Tuning a nanobody against a penicillin-binding C-terminal domain

The target is a penicillin-binding C-terminal domain-containing protein from a Verrucomicrobiota bacterium.

Target sequence: MPRKLPPPFLPGTAAEFVARSGNVPRITSPSSEREILLTSANTIPLQAKADADVREIYWFAGKTFIGKGPPQEVVSWKASAGQYELIALDDHGRSASSAITVQ

Starting nanobody, numbered sequentially rather than by an antibody scheme: QVQLQESGGGLVQAGGSLRLSCAVSGITVSDYNMYWYRQAPGKQRELVAIIFDDGSIDYADSAKGRFTISRDNTKNTVYLQMDNLKPEDTAVYYCNAWDYIDHYWGQGTQVTVSS

Co-folded model of the target and the binder:
């Protein structure tokens, strides 16, 4: 699955109105189409684009929290070799995911 | 079947306090990241606080210093203690559990802070 969306709020609530106005974050680093080779620093730069209403992106590998930062700011992830579900969650509850392989 | 039930909302004067509860069934709260969101009329939903499965916590800037998220694993319940409430805290507050496949949402509890 290329991405996940949160479920909509219940019909007829103020939350239904908000659901029409936002895009999920777009993970721009690392690329999901390539195997990622660890550098000598053992870190992978994480970066995402987001709508203007986003102040924070929270990063996860599976259920494990990596770190957070504003959109476009690089978050450094110290990763081991392996396969991961990388997730970017914004401060509005919108999320995107990318399967990555690190060697 | 996962169910989340919020309670504890109500009307309170500015400077007052409320404690919200999110009673959860169908999952064990300590195995998940648990979230509080809020949504005011005409505004976008916004994150308020997270308690991660390892027990660490994060707050939105608007909540820091005034709100406290906590978890009682024996009652499978997550709390949001809200102190020094302001009119801008008026919103429906939602509890959320996320397993990066599905989100589980409660129906929300109304908090209204009068000046």
């Amino acid at each position: 699955m290329p991405r996940k969306l949160p479920p909509p709020f219940l019909p007829g609530t103020a939350a239904e109105f908000v659901a029409r106005s936002g895009n999920v974050p777009r993970i721009t680093s690392p690329s999901s189409e390539r195997e990622i080779l660890l550098t000598s620093a053992n870190t992978i730069p994480l970066q995402a684009k987001a709508d203007a209403d986003v102040r924070e992106i929270y990063w996860f590998a599976g259920k494990t929290f990596i770190g957070k930062g504003p959109p476009q700011e690089v978050v450094s992830w110290k990763a081991s070799a392996g396969q991961y579900e990388l997730i970017a969650l914004d401060d509005h509850g919108r999320s995107a995911s990318s399967a990555i392989t690190v060697q | 079947q996962v169910q989340l039930q919020e309670s504890g909302g109500g009307l309170v004067q500015a400077g007052g306090s409320l404690r919200l509860s999110c009673a959860v069934s169908g999952i064990t709260v300590s195995d998940y990241n648990m979230y509080w969101y809020r949504q005011a009329p005409g505004k976008q939903r916004e994150l308020v606080a997270i308690i991660f499965d390892d027990g660490s916590i994060d707050y939105a800037d608007s909540a820091k210093g005034r709100f406290t998220i906590s978890r009682d694993n024996t009652k499978n319940t997550v709390y949001l203690q809200m102190d020094n409430l302001k009119p801008e805290d008026t919103a429906v507050y939602y509890c959320n559990a996320w397993d990066y496949i599905d989100h589980y949402w409660g129906q929300g509890t109304q908090v209204t802070v009068s000046s």

All structures and outcomes here are computed predictions, not measurements, and real binding may differ.

Q: The binder's I101, in CDR3, only grazes target K4. What does I to A at position 101 do?

A: Predicted affinity stays about level, and the starting design is kept. A101 has no steady contact, which suggests that isoleucine contributes little here.

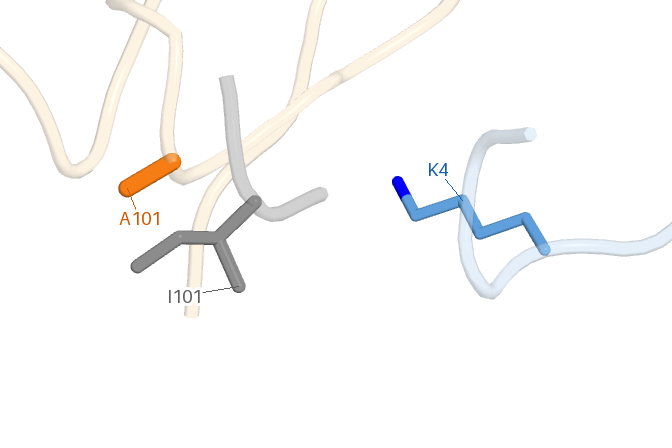
I to A at position 101 near target K4, with the old side chain in gray, the new one in orange and target residues in blue. The close-ups each come from a single predicted structure, whose polar contacts are dashed; the description keeps to bonds found in a majority of the models.

Q: In CDR2, F52 rests against target F60 and F65, while D58 hydrogen-bonds to target Y58 and forms a salt bridge with target K68. What follows from F to N at position 52 with D to E at position 58?

A: Predicted affinity falls sharply, and the mutant cannot be placed reliably on the target. Losing an aromatic ring or lengthening the acid could each be responsible.

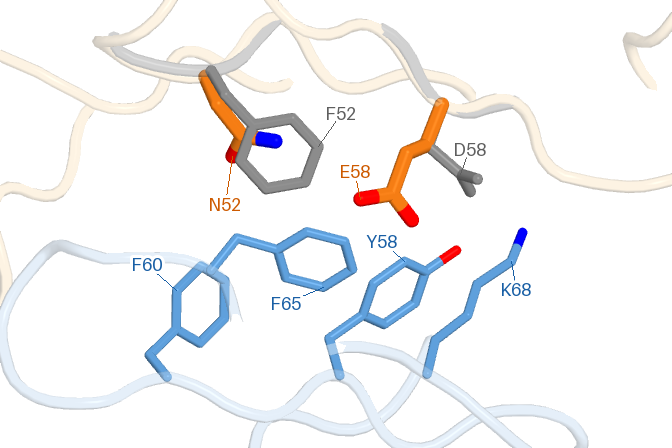
F to N at position 52 and D to E at position 58, overlaid on the earlier pose, with target Y58, F60, F65 and K68.

Q: In CDR1, Y32 has no steady contact and N33 brushes target F60 and K63. How does Y to G at position 32 with N to Y at position 33 fare?

A: There is a large fall in predicted affinity, and no dependable binding arrangement emerges. Glycine may loosen the loop, or tyrosine may crowd the interface.

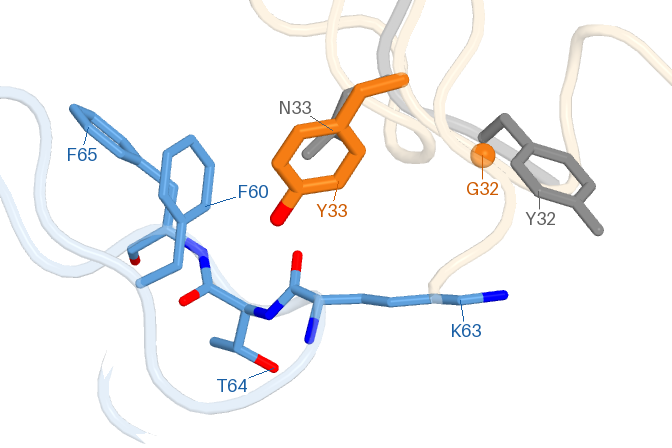
Y to G at position 32 and N to Y at position 33, overlaid on the earlier pose, with target F60, K63, T64 and F65.

Q: Binder Y32 and I101 make little contact beyond the latter's brush with target K4. What about Y to L at position 32 with I to R at position 101?

A: Predicted affinity rises, and both mutations are carried forward. Neither new residue touches the target steadily, so the contacts do not explain the gain or show which mutation matters.

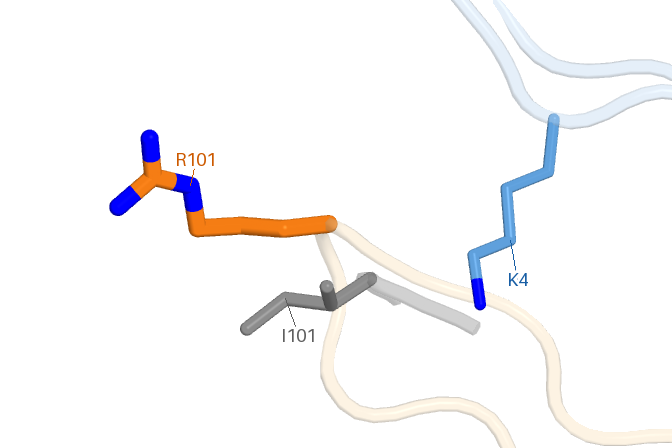
I to R at position 101, near target K4.

Q: Binder F52 lies against target F60 and F65. What happens with F to A at position 52 alone?

A: Predicted affinity falls far below that of the best design so far. The modelled complex becomes uncertain, probably because a methyl group cannot cover two aromatic rings.

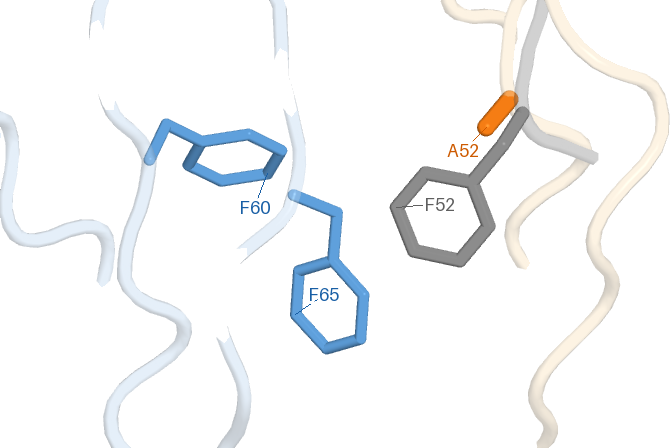
F to A at position 52, overlaid on the earlier pose, with target F60 and F65.

Q: And F to I at position 52, facing the same two target rings?

A: Again predicted affinity falls steeply, with no trustworthy placement. Isoleucine is hydrophobic but branched, so the patch seems to need the shape of a flat ring too.

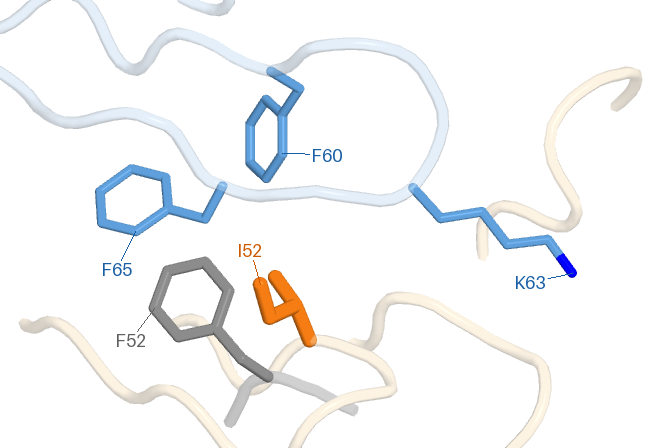
F to I at position 52, with target F60, K63 and F65.

Q: Y35, in CDR1, leans on target L89. What comes of Y to F at position 35?

A: Predicted affinity rises greatly, making this the best design so far. F35 still meets L89, while binder D53 gains contact with target K63 and binder W105 with target L5. Removing the hydroxyl probably spares the cost of burying a polar group against a hydrophobic surface.

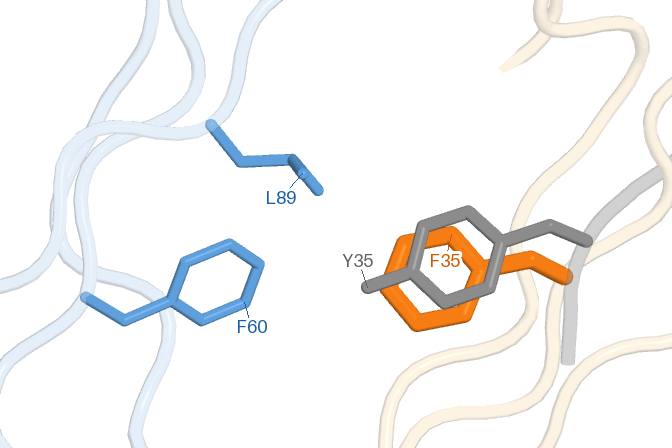
Y to F at position 35, with target F60 and L89.

Q: In CDR3, W98 now sits against target F60 and I87, and H103 skims target R3, K4 and S95. What do W to F at position 98 and H to Q at position 103 do?

A: Predicted affinity hardly moves, and neither is kept. F98 holds the same partners and Q103 hydrogen-bonds to S95, while a salt bridge to target K63 and the contact with target L5 disappear. Tryptophan's full bulk appears unnecessary.

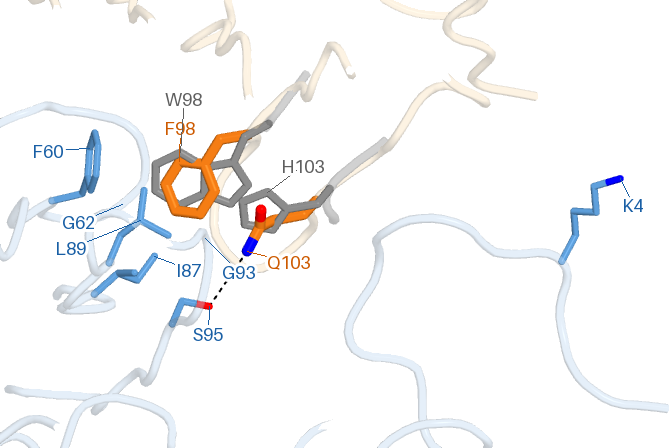
W to F at position 98 and H to Q at position 103, with target residues including F60, I87 and S95.

Q: Binder D58 pairs with target K68 and hydrogen-bonds to target Y58. What is the effect of D to Q at position 58?

A: A large fall in predicted affinity follows. The binder shifts, and Q58 touches target F65 and hydrogen-bonds to K68, but the salt bridge and the bond to Y58 are gone. A longer, neutral amide apparently cannot replace the short acid.

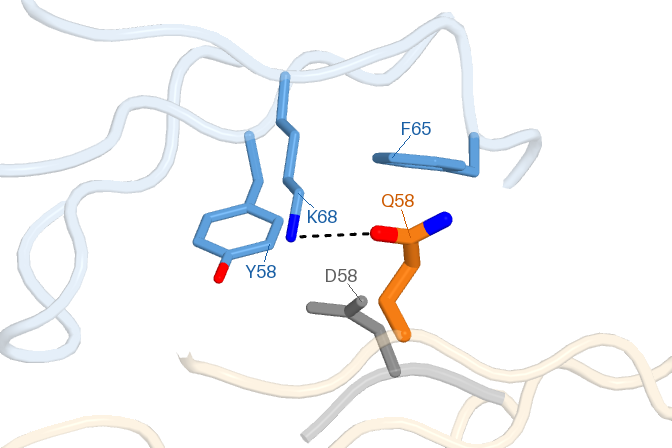
D to Q at position 58, with target Y58, F65 and K68.

Q: Binder W98 contacts target F60 and I87. How does W to M at position 98 turn out?

A: Predicted affinity rises, and M98 joins the best design so far. It keeps both partners as the binder shifts. Binder N33 now meets target F60, binder D99 forms a salt bridge with target K63, and the backbone of binder R101 bonds to target E85, though a few other contacts lapse. Flexible methionine may let the loops settle more comfortably.

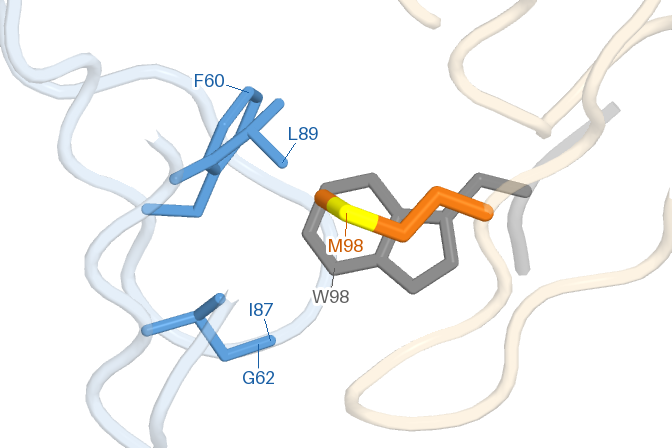
W to M at position 98, with target F60, G62, I87 and L89.

Q: Y100, in CDR3, covers target G62, K63 and E85, and binder H103 now hydrogen-bonds to target S95. What about Y to G at position 100 with H to Q at position 103?

A: Predicted affinity is essentially unchanged, so the mutant is set aside. G100 makes only faint contact, while Q103 bonds to S95 and the backbone of target G93. Either the ring matters little or new contacts offset its loss.

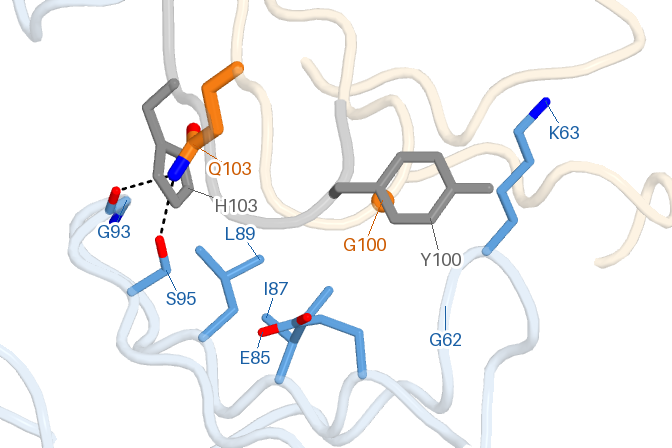
Y to G at position 100 and H to Q at position 103, with target residues including G62, K63, G93 and S95.

Q: Binder M98 touches target F60 and I87, and binder Y100 touches target G62, K63 and E85. What results from M to R at position 98 with Y to F at position 100?

A: Predicted affinity falls. R98 trades both hydrophobic partners for a hydrogen bond to target S95, and F100 loses E85. Putting a charge at the hydrophobic patch is the likelier cause, although that mutation is not tested alone.

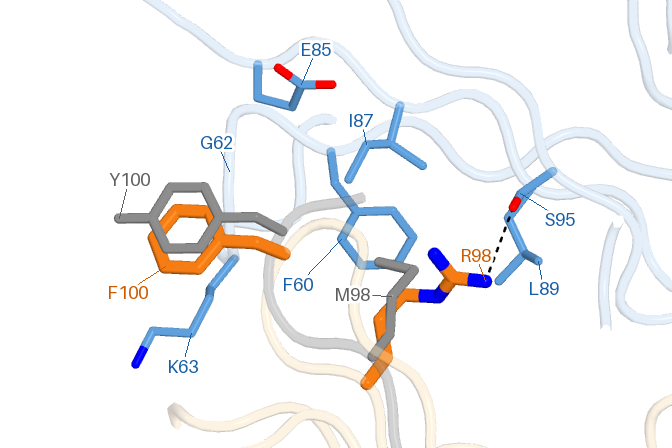
M to R at position 98 and Y to F at position 100, with target residues including F60, E85, I87 and S95.

Q: The binder's D53, in CDR2, touches target K63, as does binder Y100. How do D to T at position 53 and Y to E at position 100 fare?

A: Predicted affinity holds steady, and neither is adopted. T53 bonds to the backbone of K63, and E100 still reaches target G62 and K63. Both sites seem to accept different polar groups.

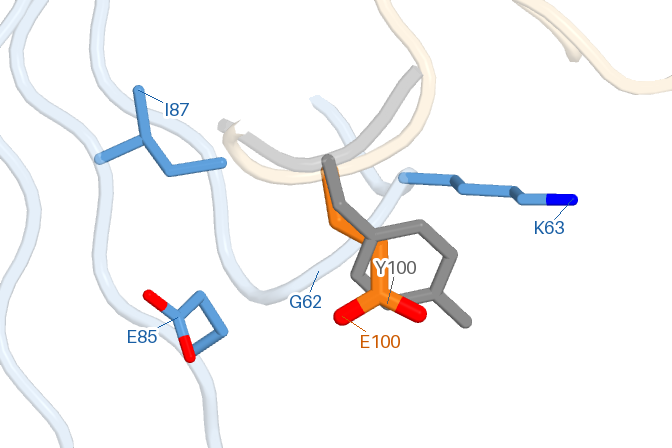
Y to E at position 100, with target G62, K63, E85 and I87.

Q: D99, in CDR3, forms a salt bridge with target K63. What does D to E at position 99 change?

A: Predicted affinity remains similar, and D99 stays. E99 has no steady contact, so the bridge seems to be worth little, as is common for ion pairs exposed to water.

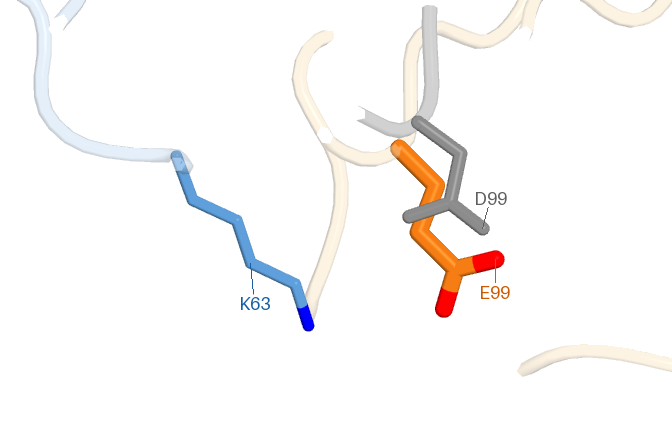
D to E at position 99, with target K63.

Q: Binder L32 has no lasting contact with the target. What happens with L to I at position 32?

A: No real difference appears in predicted affinity, and L32 remains. I32 also lacks a partner, which probably explains why the two are interchangeable.

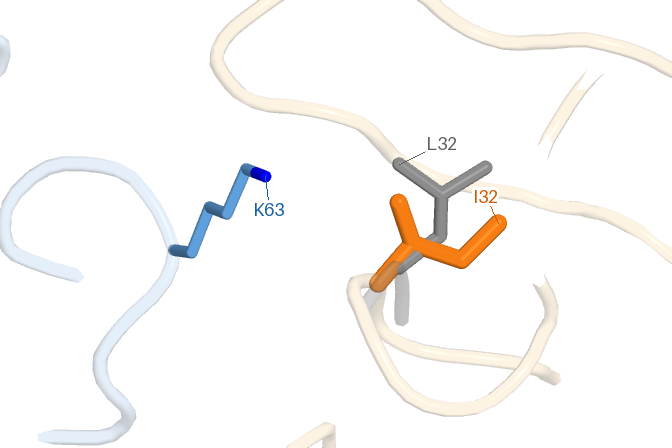
L to I at position 32, with target K63.

Q: Binder D99 and Y100 both meet target K63, and Y100 also reaches target G62 and E85. What of D to E at position 99 with Y to L at position 100?

A: The pair leaves predicted affinity about where it is and is not kept. E99 loses the salt bridge and L100 touches only G62, suggesting that the lost contacts are dispensable.

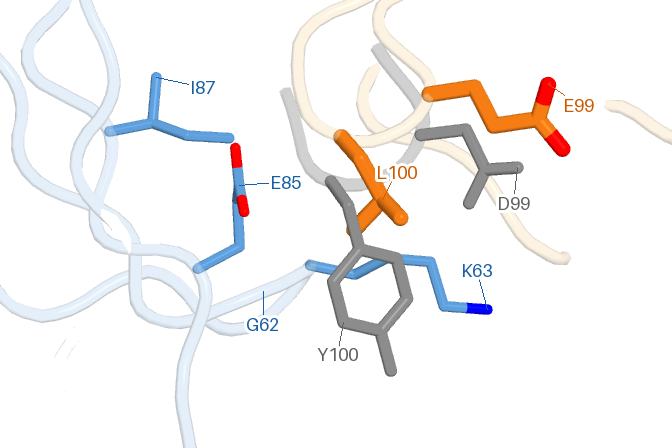
D to E at position 99 and Y to L at position 100, with target G62, K63, E85 and I87.

Q: Binder D53 touches target K63, and binder R101 now holds target E85 by a salt bridge and a backbone hydrogen bond. What follows from D to V at position 53 with R to K at position 101?

A: Predicted affinity is much the same, so the best design so far stands. V53 only grazes K63, and K101 keeps the backbone bond without the salt bridge, which appears to add little.

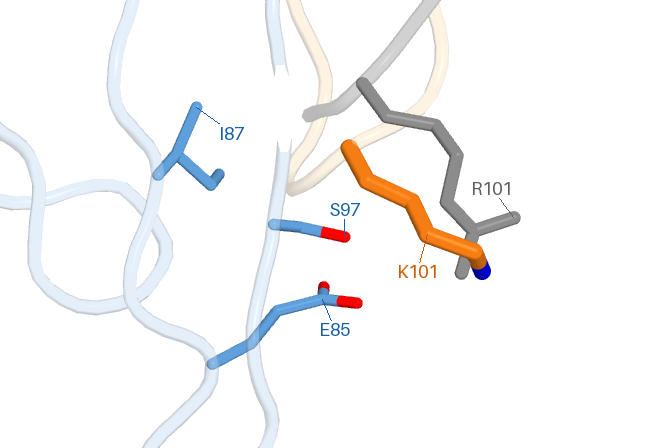
R to K at position 101, with target E85, I87 and S97.

Q: Binder D53 and D99 both present acids to target K63. What comes of D to R at position 53 with D to N at position 99?

A: Predicted affinity neither rises nor falls appreciably, and both aspartates stay. R53 touches K63 and bonds to target T64, while N99 bonds to K63. Binder D31 takes up a salt bridge with that lysine, perhaps compensating.

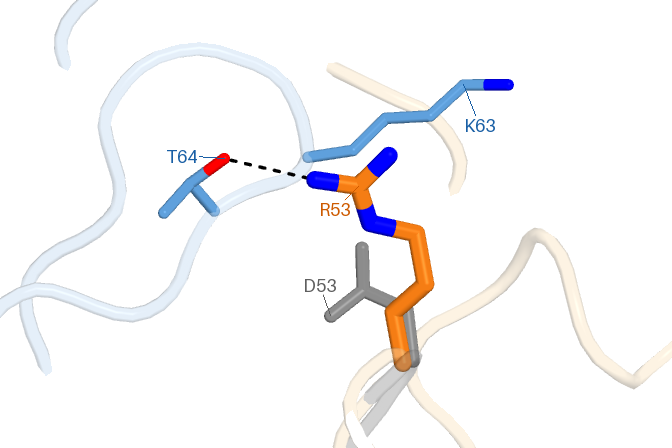
D to R at position 53, with target K63 and T64.

Q: Binder Y100 spans target G62, K63 and E85. What does Y to A at position 100 do alone?

A: Predicted affinity is little changed, and Y100 is retained. A100 touches only G62, while binder R101 gains contact with target I87. Despite its several contacts, the ring seems to contribute little.

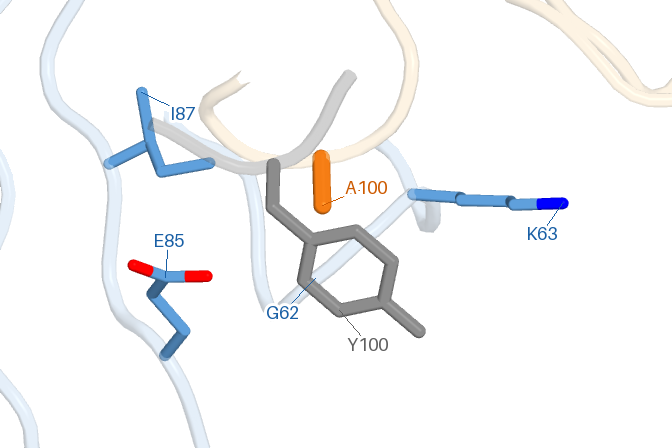
Y to A at position 100, with target G62, K63, E85 and I87.

The best design overall carries Y to L at position 32, Y to F at position 35, W to M at position 98 and I to R at position 101. Its predicted affinity is far above the starting design's, and its interface is modelled with confidence.

Final sequence: QVQLQESGGGLVQAGGSLRLSCAVSGITVSDLNMFWYRQAPGKQRELVAIIFDDGSIDYADSAKGRFTISRDNTKNTVYLQMDNLKPEDTAVYYCNAMDYRDHYWGQGTQVTVSS

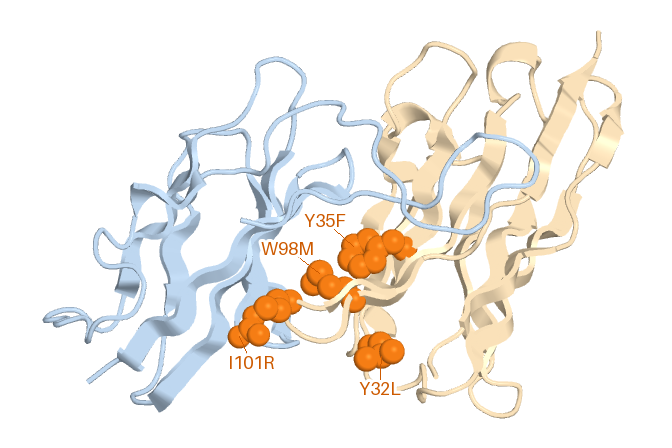
The final complex, with the target in pale blue, the binder in pale orange and the mutated side chains as orange spheres.

The predictions favor a binder that covers the hydrophobic strand surface formed by target F60, F65, I87 and L89. That means phenylalanine at binder position 52, phenylalanine over tyrosine at 35, and a hydrophobic side chain at 98, where methionine does best among those tried. Beside this patch, they favor aspartate at binder position 58 to engage target Y58 and K68. Binder framework residues Y37, Q44, R45 and L47 also meet the target stretch from D91 to G93, though no mutant tests them.

Binder positions 53, 99 and 100 tolerate varied side chains, and the contacts they make around target K63 appear optional. L32 and R101 are favored as a pair, for reasons that remain unclear. The predictions argue against removing the ring at binder position 52 or replacing the short acid at 58. Less certainly, since each comes with a second mutation, they also disfavor arginine at 98 and the combination of glycine at 32 with tyrosine at 33.